Researcher: What is the target?

Modeller: It is a DUF4440 domain-containing protein from Adineta steineri, possibly just one domain of it. The site is mostly beta strands and adjoining loops, with hydrophobic and aromatic side chains alongside a few acidic ones. All structures and binding effects here are computed, not measured.

Researcher: The target sequence is: MTLPLTPSELSAALSSSFEEDKDLLGTHPNPLQMTDEQAKAIVEAGNRYYLRLHWGRQFDEQLMNCFSKHVHVYENGFPGGPSIGREPLGRAIKDDYLDGKLYMTNLKVHEVIRTGQYLLEWSTWEENDGEKGYYSIVWIYEDGLWRRKWEIFT

The starting design, an 88-residue minibinder, is: MDDKEELDLLKRFRNLLKGFLEAFKAKVKSGNVNVDSFVDFFYDIFTAMGIEIDPKSIKNPEELISFLEDQIEKMEKRIKKLEEEINS

Predicted structure:
């Protein structure tokens, strides 16, 4: 029987380094001054950076660096409305992932669109229990990094 | 924005909406969907794209599905028109 890769194995399988992905997130602050290819590369780097922090259970650094100060997250099933801000999001993330039994295994980008000051992402998520779904994210450039402003997981 | 750029943007946004709609329909079948949060999400996205939406007109998941289907249909028609103009 084949078990899913562990967080350590998943992190080791990435082709880019943590620092390379973080550096890319600091580039091209104006969507009008980047190409579509650069926009997708930024979002993919941001997802790898997010996943490395997720797999390492570095939730405080993830909250500070990957999310806008005013992030809105619409959870699966959408009962009760969005989480607003880093603090309630941090509690929700830890409630789901702190014990290490459940973890995301993949974030696959399908589309990235540049519009106004935003990057819009549509993607697939997967977890180690075989669950998968779609998500959409609005990214903004904030405090020198591309960060998640709005998230919706289906 | 020229016609080729608009065509590319519309195709990619149509793909985004079609994918999301399929997943959303599956979630509605499983129950317990709060449509208000989705309306707020799409309001921001459509506003950024210059598309008007009345968030008060969408009160349940079925109305959101109908709205998204209508937008996809409008995009398909605009895509077809742009393809004809570019190829003429």
């Amino acid at each position: 029987m084949t078990l899913p890769l562990t967080p350590s194995e998943l992190s080791a399988a990435l082709s880019s380094s943590f620092e390379e992905d973080k550096d890319l997130l600091g580039t091209h602050p104006n969507p009008l001054q980047m190409t579509d290819e650069q926009a997708k590369a930024i979002v993919e780097a941001g997802n790898r950076y997010y996943l490395r922090l997720h797999w390492g259970r570095q939730f405080d650094e993830q909250l500070m660096n990957c999310f806008s100060k005013h992030v809105h997250v619409y959870e699966n099933g959408f009962p009760g409305g969005p989480s607003i801000g880093r603090e309630p999001l941090g509690r929700a993330i830890k409630d789901d992932y702190l014990d290490g039994k459940l973890y995301m295994t993949n974030l696959k980008v399908h589309e990235v669109i540049r519009t106004g000051q935003y990057l819009l992402e549509w993607s697939t998520w997967e977890e180690n229990d075989g669950e998968k779904g779609y998500y959409s994210i609005v990214w903004i450039y904030e405090d020198g990094l591309w960060r998640r402003k709005w998230e919706i997981f289906t | 924005m020229d016609d080729k750029e608009e065509l590319d943007l519309l195709k990619r946004f149509r793909n985004l909406l079609k994918g999301f709609l399929e997943a959303f329909k599956a979630k509605v079948k499983s129950g317990n969907v709060n449509v208000d949060s989705f309306v707020d999400f799409f309001y921001d996205i459509f506003t950024a794209m210059g598309i008007e939406i009345d968030p008060k007109s969408i009160k349940n998941p079925e109305e959101l599905i109908s709205f998204l289907e209508d937008q996809i249909e409008k995009m398909e028609k605009r895509i077809k028109k742009l393809e004809e103009e570019i190829n003429s």

Its first two helices face the target. Is it true that isoleucine in place of Leu16, with histidine in place of Ser37, would leave binding unaffected?

Modeller: No, predicted binding rises, and this variant becomes the reference, the design we change next. In the first helix, Leu16 touches only target Trp122, whereas isoleucine also reaches Glu111, Ile113 and Leu120. In the second, histidine keeps serine's contact with target Tyr74 and adds Pro82. Both cover more surface, so either could contribute.

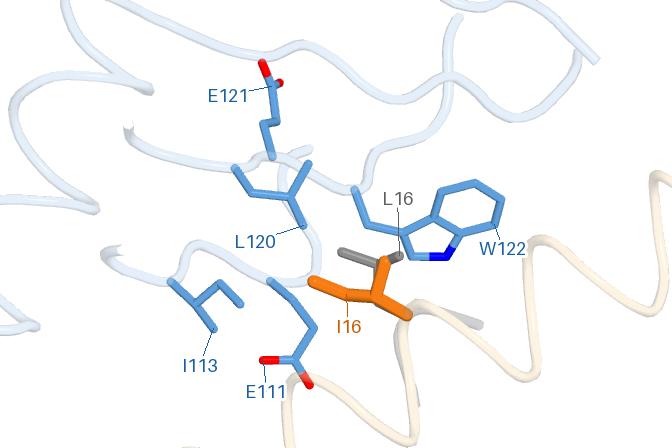
Isoleucine in place of Leu16 near target Glu111, Ile113, Leu120 and Trp122, with the old side chain gray, the new one orange and target residues blue. The close-ups each come from a single predicted structure, whose polar contacts are dashed; only those that persist from model to model count as bonds in the text.

Researcher: How would you describe the impact of glutamate in place of Ile16, with tyrosine in place of both Asp40 and Phe41?

Modeller: Strongly negative, most likely, with no reliable docking predicted. In the reference, Asp40 rests on target Trp150, and Phe41 on Leu120, Ser136, Val138, Trp150 and Ile152. Putting a charge at 16 and a hydroxyl at 41 into largely hydrophobic surroundings may be costly, though the three changes cannot be separated.

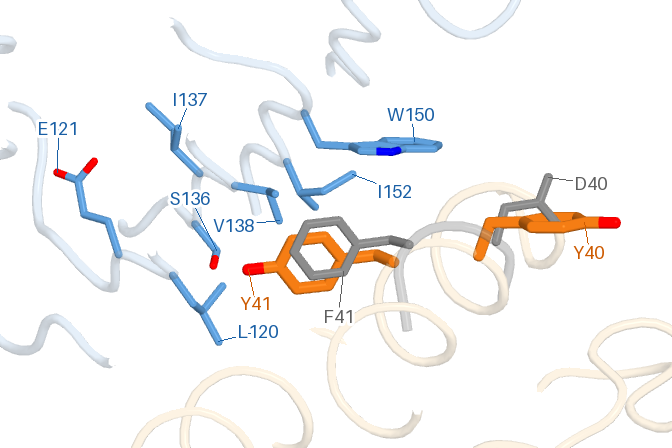
Tyrosines in place of Asp40 and Phe41, overlaid on the reference pose near target Leu120, Val138, Trp150 and Ile152.

Researcher: Is arginine in place of Asp8 an upgrade or a downgrade?

Modeller: A large predicted downgrade. Asp8, in the first helix, sits near the like-charged target Asp36, so reversing its charge looks attractive. Yet the variant has no dependable placement, which the contacts do not explain.

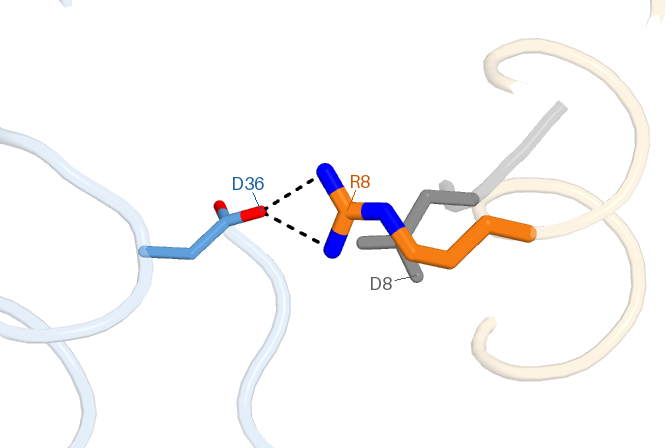
Arginine in place of Asp8, with target Asp36.

Researcher: Would asparagine in place of Arg12 leave binding unaffected?

Modeller: No, predicted binding drops sharply, and the binder's position becomes uncertain. Arg12 forms a salt bridge with target Asp36, lies against Glu111 and Ile113, and hydrogen-bonds to the Val112 backbone. Asparagine is neutral and probably too short to span these partners.

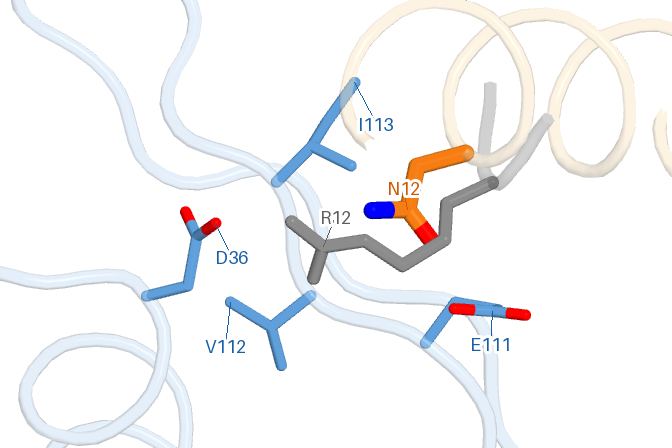
Asparagine in place of Arg12, overlaid on the reference pose near target Asp36, Glu111, Val112 and Ile113.

Researcher: What is the impact of lysine in place of Arg12, tyrosine in place of Phe41 and leucine in place of Phe42?

Modeller: Negative, most likely, and no convincing complex is predicted. Lysine keeps the positive charge, and Phe42 has no lasting target contact to lose. Tyrosine again brings a hydroxyl to a mostly nonpolar patch, making it a suspect, but it is not tested alone.

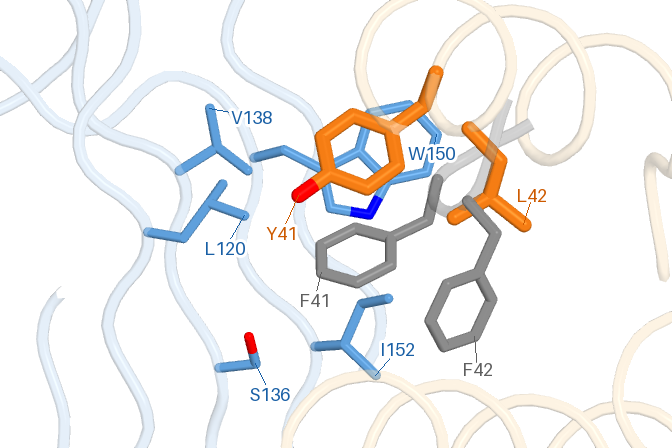
Tyrosine in place of Phe41 and leucine in place of Phe42, with target Leu120, Val138, Trp150 and Ile152.

Researcher: Is isoleucine in place of Leu9, with lysine in place of Phe41, an upgrade or a downgrade?

Modeller: A steep downgrade in the predictions, again without reliable docking. Leu9 touches only target Ile113, and isoleucine keeps its hydrophobic character. Replacing the well-packed ring at 41 with a charged chain seems the likelier cause, though both changes come together.

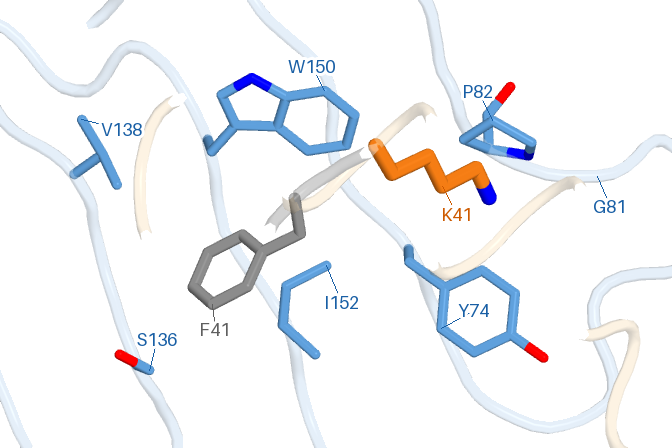
Lysine in place of Phe41, overlaid on the reference pose near target Tyr74, Val138, Trp150 and Ile152.

Researcher: Is binding unaffected by lysine in place of Arg12, valine in place of Ala23 and leucine in place of Phe42?

Modeller: No, it is predicted to drop, with the binding arrangement unresolved. Ala23, in the first helix, touches target Thr154, and valine needs more room there. Phe41 is intact, so tyrosine is not required for a loss with Lys12 and Leu42. The responsible change remains unclear.

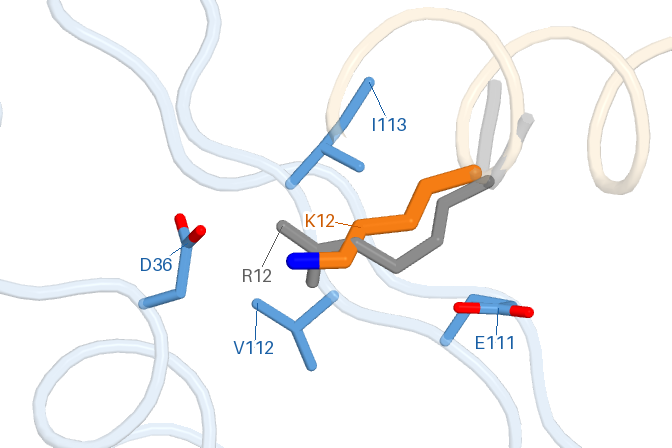
Lysine in place of Arg12, overlaid on the reference pose near target Asp36, Glu111, Val112 and Ile113.

Researcher: How would you describe the impact of alanine in place of Asp8?

Modeller: Very negative, most likely, with no trustworthy placement predicted. Removing the charge near target Asp36 fares badly, as reversing it does. Asp8 may support the binder's own helix, but its target contacts offer no explanation.

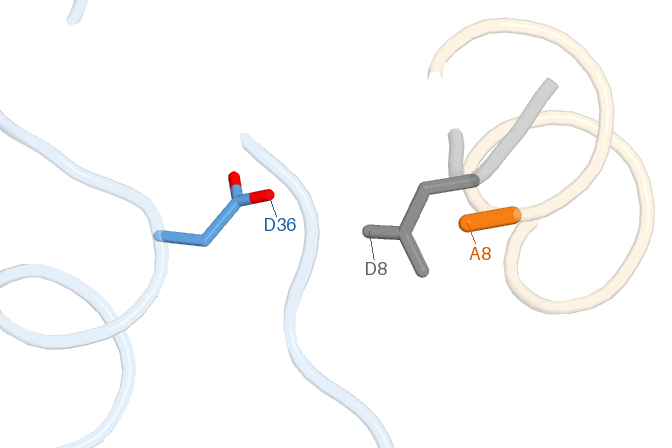
Alanine in place of Asp8, with target Asp36.

Researcher: Is valine in place of Ala48 an upgrade or a downgrade?

Modeller: A large predicted upgrade, and the new reference. In the second helix, Ala48 touches target Thr115 and Tyr118. Valine keeps both and reaches Trp150, plausibly filling spare hydrophobic space. Elsewhere, binder His37 gains hydrogen bonds to target Glu75 and the Tyr74 backbone, and Ala23 meets target Tyr134, although a few other contacts disappear.

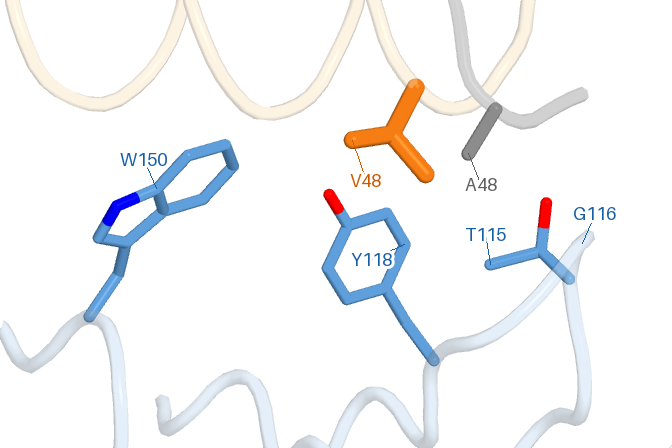
Valine in place of Ala48, with target Thr115, Tyr118 and Trp150.

Researcher: Would restoring leucine in place of Ile16 leave binding unaffected?

Modeller: No, predicted binding falls heavily. Leucine keeps target Ile113, Leu120 and Trp122 but loses Glu111, and binder Leu9 and Ala23 also lose contacts. The two side chains are equal in size, so isoleucine's branch near the backbone probably fits this surface better.

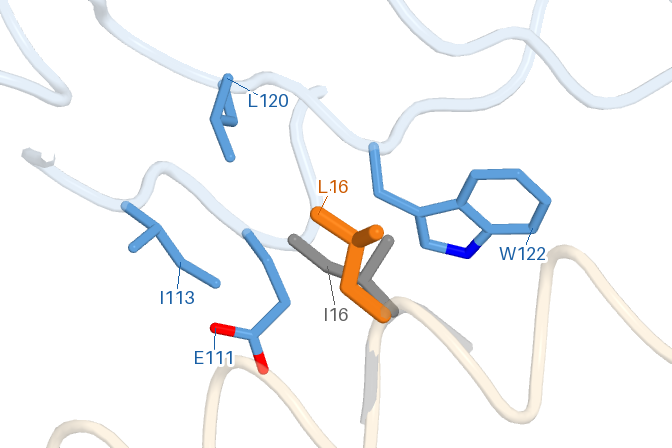
Leucine in place of Ile16, with target Glu111, Ile113, Leu120 and Trp122.

Researcher: What is the impact of glutamate in place of Asp44?

Modeller: Strongly negative, by prediction. Asp44, in the second helix, lies against target Trp150 and hydrogen-bonds to Tyr74. Glutamate keeps the packing but loses that bond, while binder His37 loses its bonds to target Tyr74 and Glu75. The longer acid may fit poorly beside these rings.

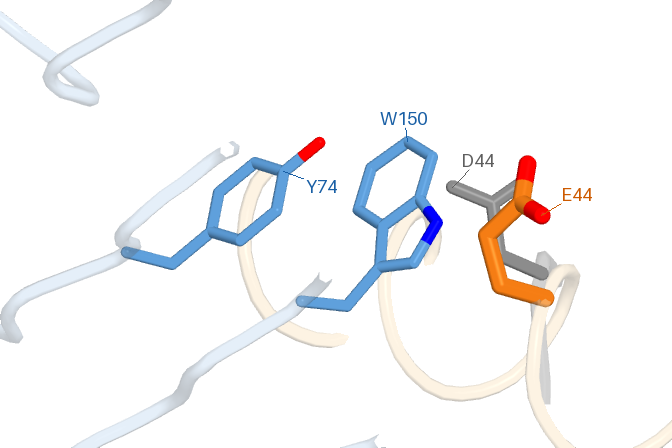
Glutamate in place of Asp44, with target Tyr74 and Trp150.

Researcher: Is leucine in place of Phe42, on its own, an upgrade or a downgrade?

Modeller: A predicted upgrade, which we carry forward. Neither residue touches the target consistently, and binder Arg12 even loses a salt bridge to target Glu111. The contacts do not explain the gain, which might come from packing within the binder.

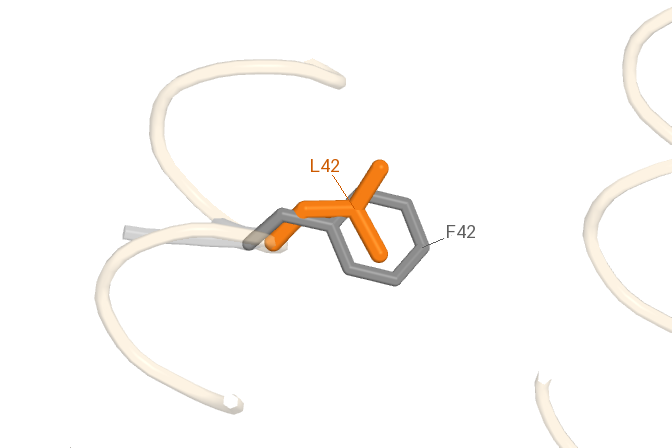
Leucine in place of Phe42, with no target residue close enough to draw.

Researcher: Is it true that valine in place of Ala23 alone would leave binding unaffected?

Modeller: No, a large drop is predicted. Both residues touch target Tyr134 and Thr154. Binder Phe20 gains target Ser136, while Phe38 loses target Glu75. The extra bulk may shift the helices unfavorably in this setting, but the contacts say little.

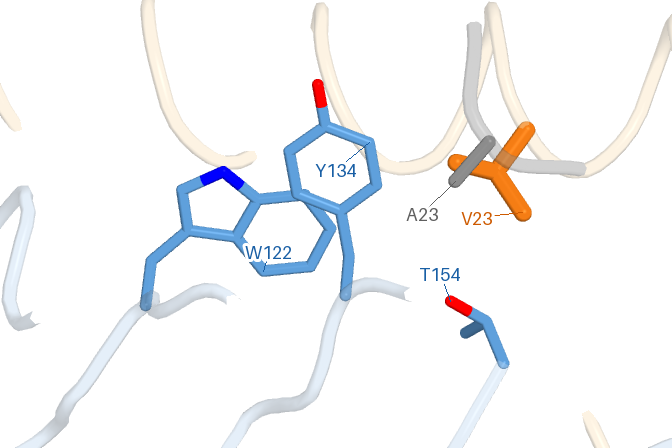
Valine in place of Ala23, with target Trp122, Tyr134 and Thr154.

Researcher: What is the impact of lysine in place of Arg12, valine in place of Ala23 and isoleucine in place of Asp44?

Modeller: Positive, most likely, and this becomes the predicted reference to beat. Lysine keeps the salt bridge to target Asp36 and the bond to the Val112 backbone. Valine now also reaches target Trp122. Isoleucine trades the hydrogen bond to target Tyr74 for nonpolar packing against it and keeps Trp150. Binder Lys27 and Asn32 pick up target Asn76, while His37 loses some earlier contacts. Since valine alone fares badly, its effect seems to depend on its companions, and no single change earns the credit.

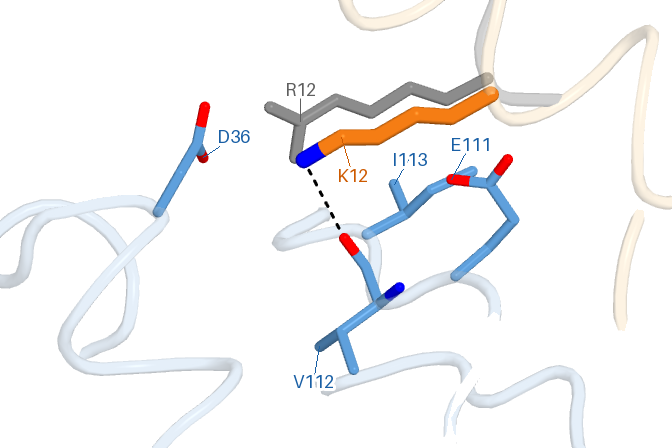
Lysine in place of Arg12, with target Asp36, Glu111, Val112 and Ile113.

Researcher: Is alanine in place of Leu9 an upgrade or a downgrade?

Modeller: Neither; a sideways move in the predictions, so leucine stays. Alanine only grazes target Ile113, while binder Glu5 gains a salt bridge to target Arg114. Leucine's contact may be dispensable, or its loss may be offset.

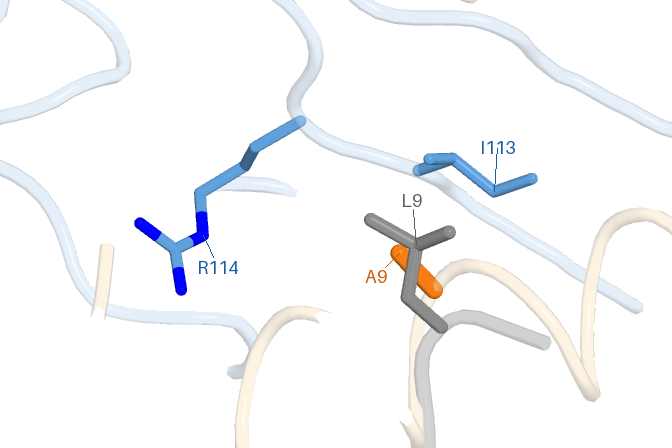
Alanine in place of Leu9, with target Ile113 and Arg114.

Researcher: Would leucine in place of Val48 leave binding unaffected?

Modeller: Yes, predicted binding is essentially unaffected, and we keep valine. Both touch target Thr115 and Tyr118 and hydrogen-bond to Thr115 through their backbone. Leucine adds target Val138, but binder Met49 loses target Ile113, perhaps an even trade.

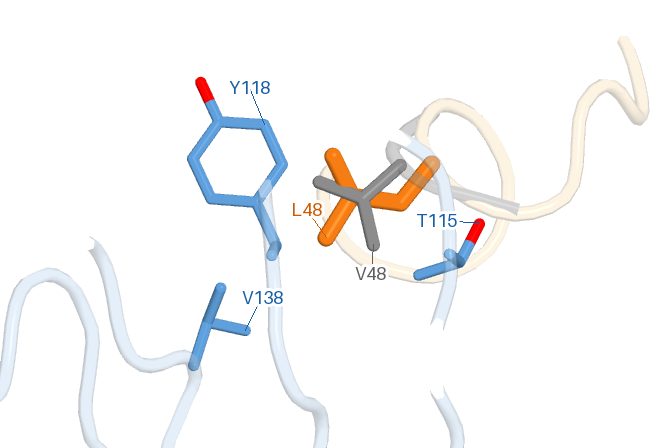
Leucine in place of Val48, with target Thr115, Tyr118 and Val138.

Researcher: How would you describe the impact of aspartate in place of Glu5, with threonine in place of Asn32?

Modeller: Negligible, most likely, so the predictions leave the reference in place. Neither acid at 5 holds a target contact. In the binder's loop, threonine keeps the backbone hydrogen bond to target Asn76 and adds one to the Gly77 backbone. Such bonds need no particular side chain, which may explain the tolerance.

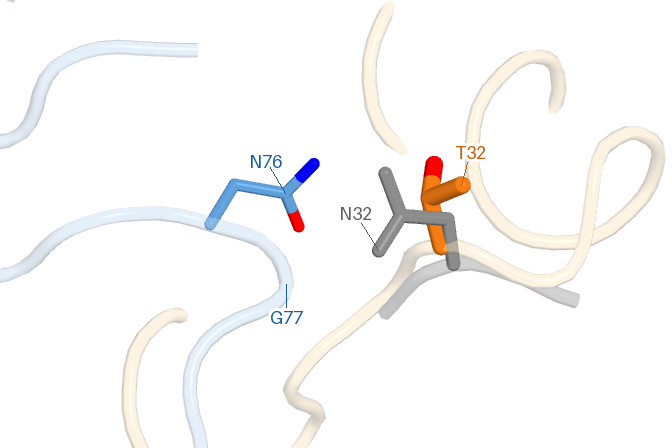
Threonine in place of Asn32, with target Asn76 and Gly77.

Researcher: Which design comes out best overall?

Modeller: The one carrying Lys12, Ile16, Val23, His37, Leu42, Ile44 and Val48. It has a confidently modelled interface and is predicted to bind far better than the start.

Its sequence is: MDDKEELDLLKKFRNILKGFLEVFKAKVKSGNVNVDHFVDFLYIIFTVMGIEIDPKSIKNPEELISFLEDQIEKMEKRIKKLEEEINS

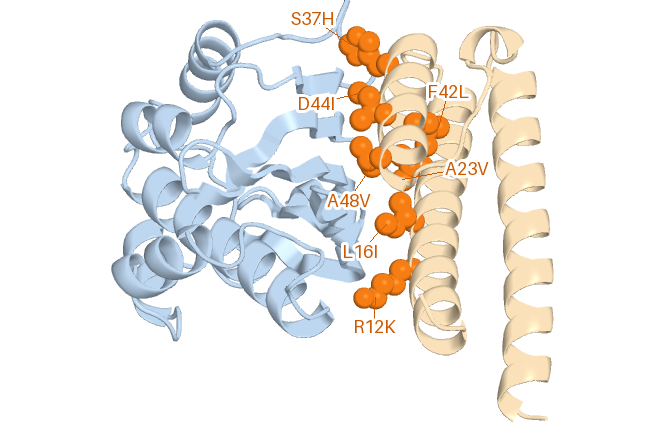
The whole final complex, with the target pale blue, the binder pale orange and side chains that differ from the start as orange spheres.

Researcher: What does this target want from a binder?

Modeller: The predictions favor two helices laying well-fitted hydrophobic side chains across its strands. The first needs isoleucine at 16, against target Ile113, Leu120 and Trp122, and a long positive side chain at 12 to reach target Asp36. The second does best with Phe41 on target Trp150 and Ile152, and valine or leucine at 48 by target Thr115 and Tyr118. Leucine at 42 helps without steady target contact. His37, beside target Tyr74, is favored in company with Ile16, and Lys12, Val23 and Ile44 are supported as a set.

They argue against replacing Asp8, and against asparagine at 12, leucine at 16, glutamate at 44 or valine at 23 on its own. Charged or more polar residues at 16 and 41 also look risky, though that evidence comes from combined changes.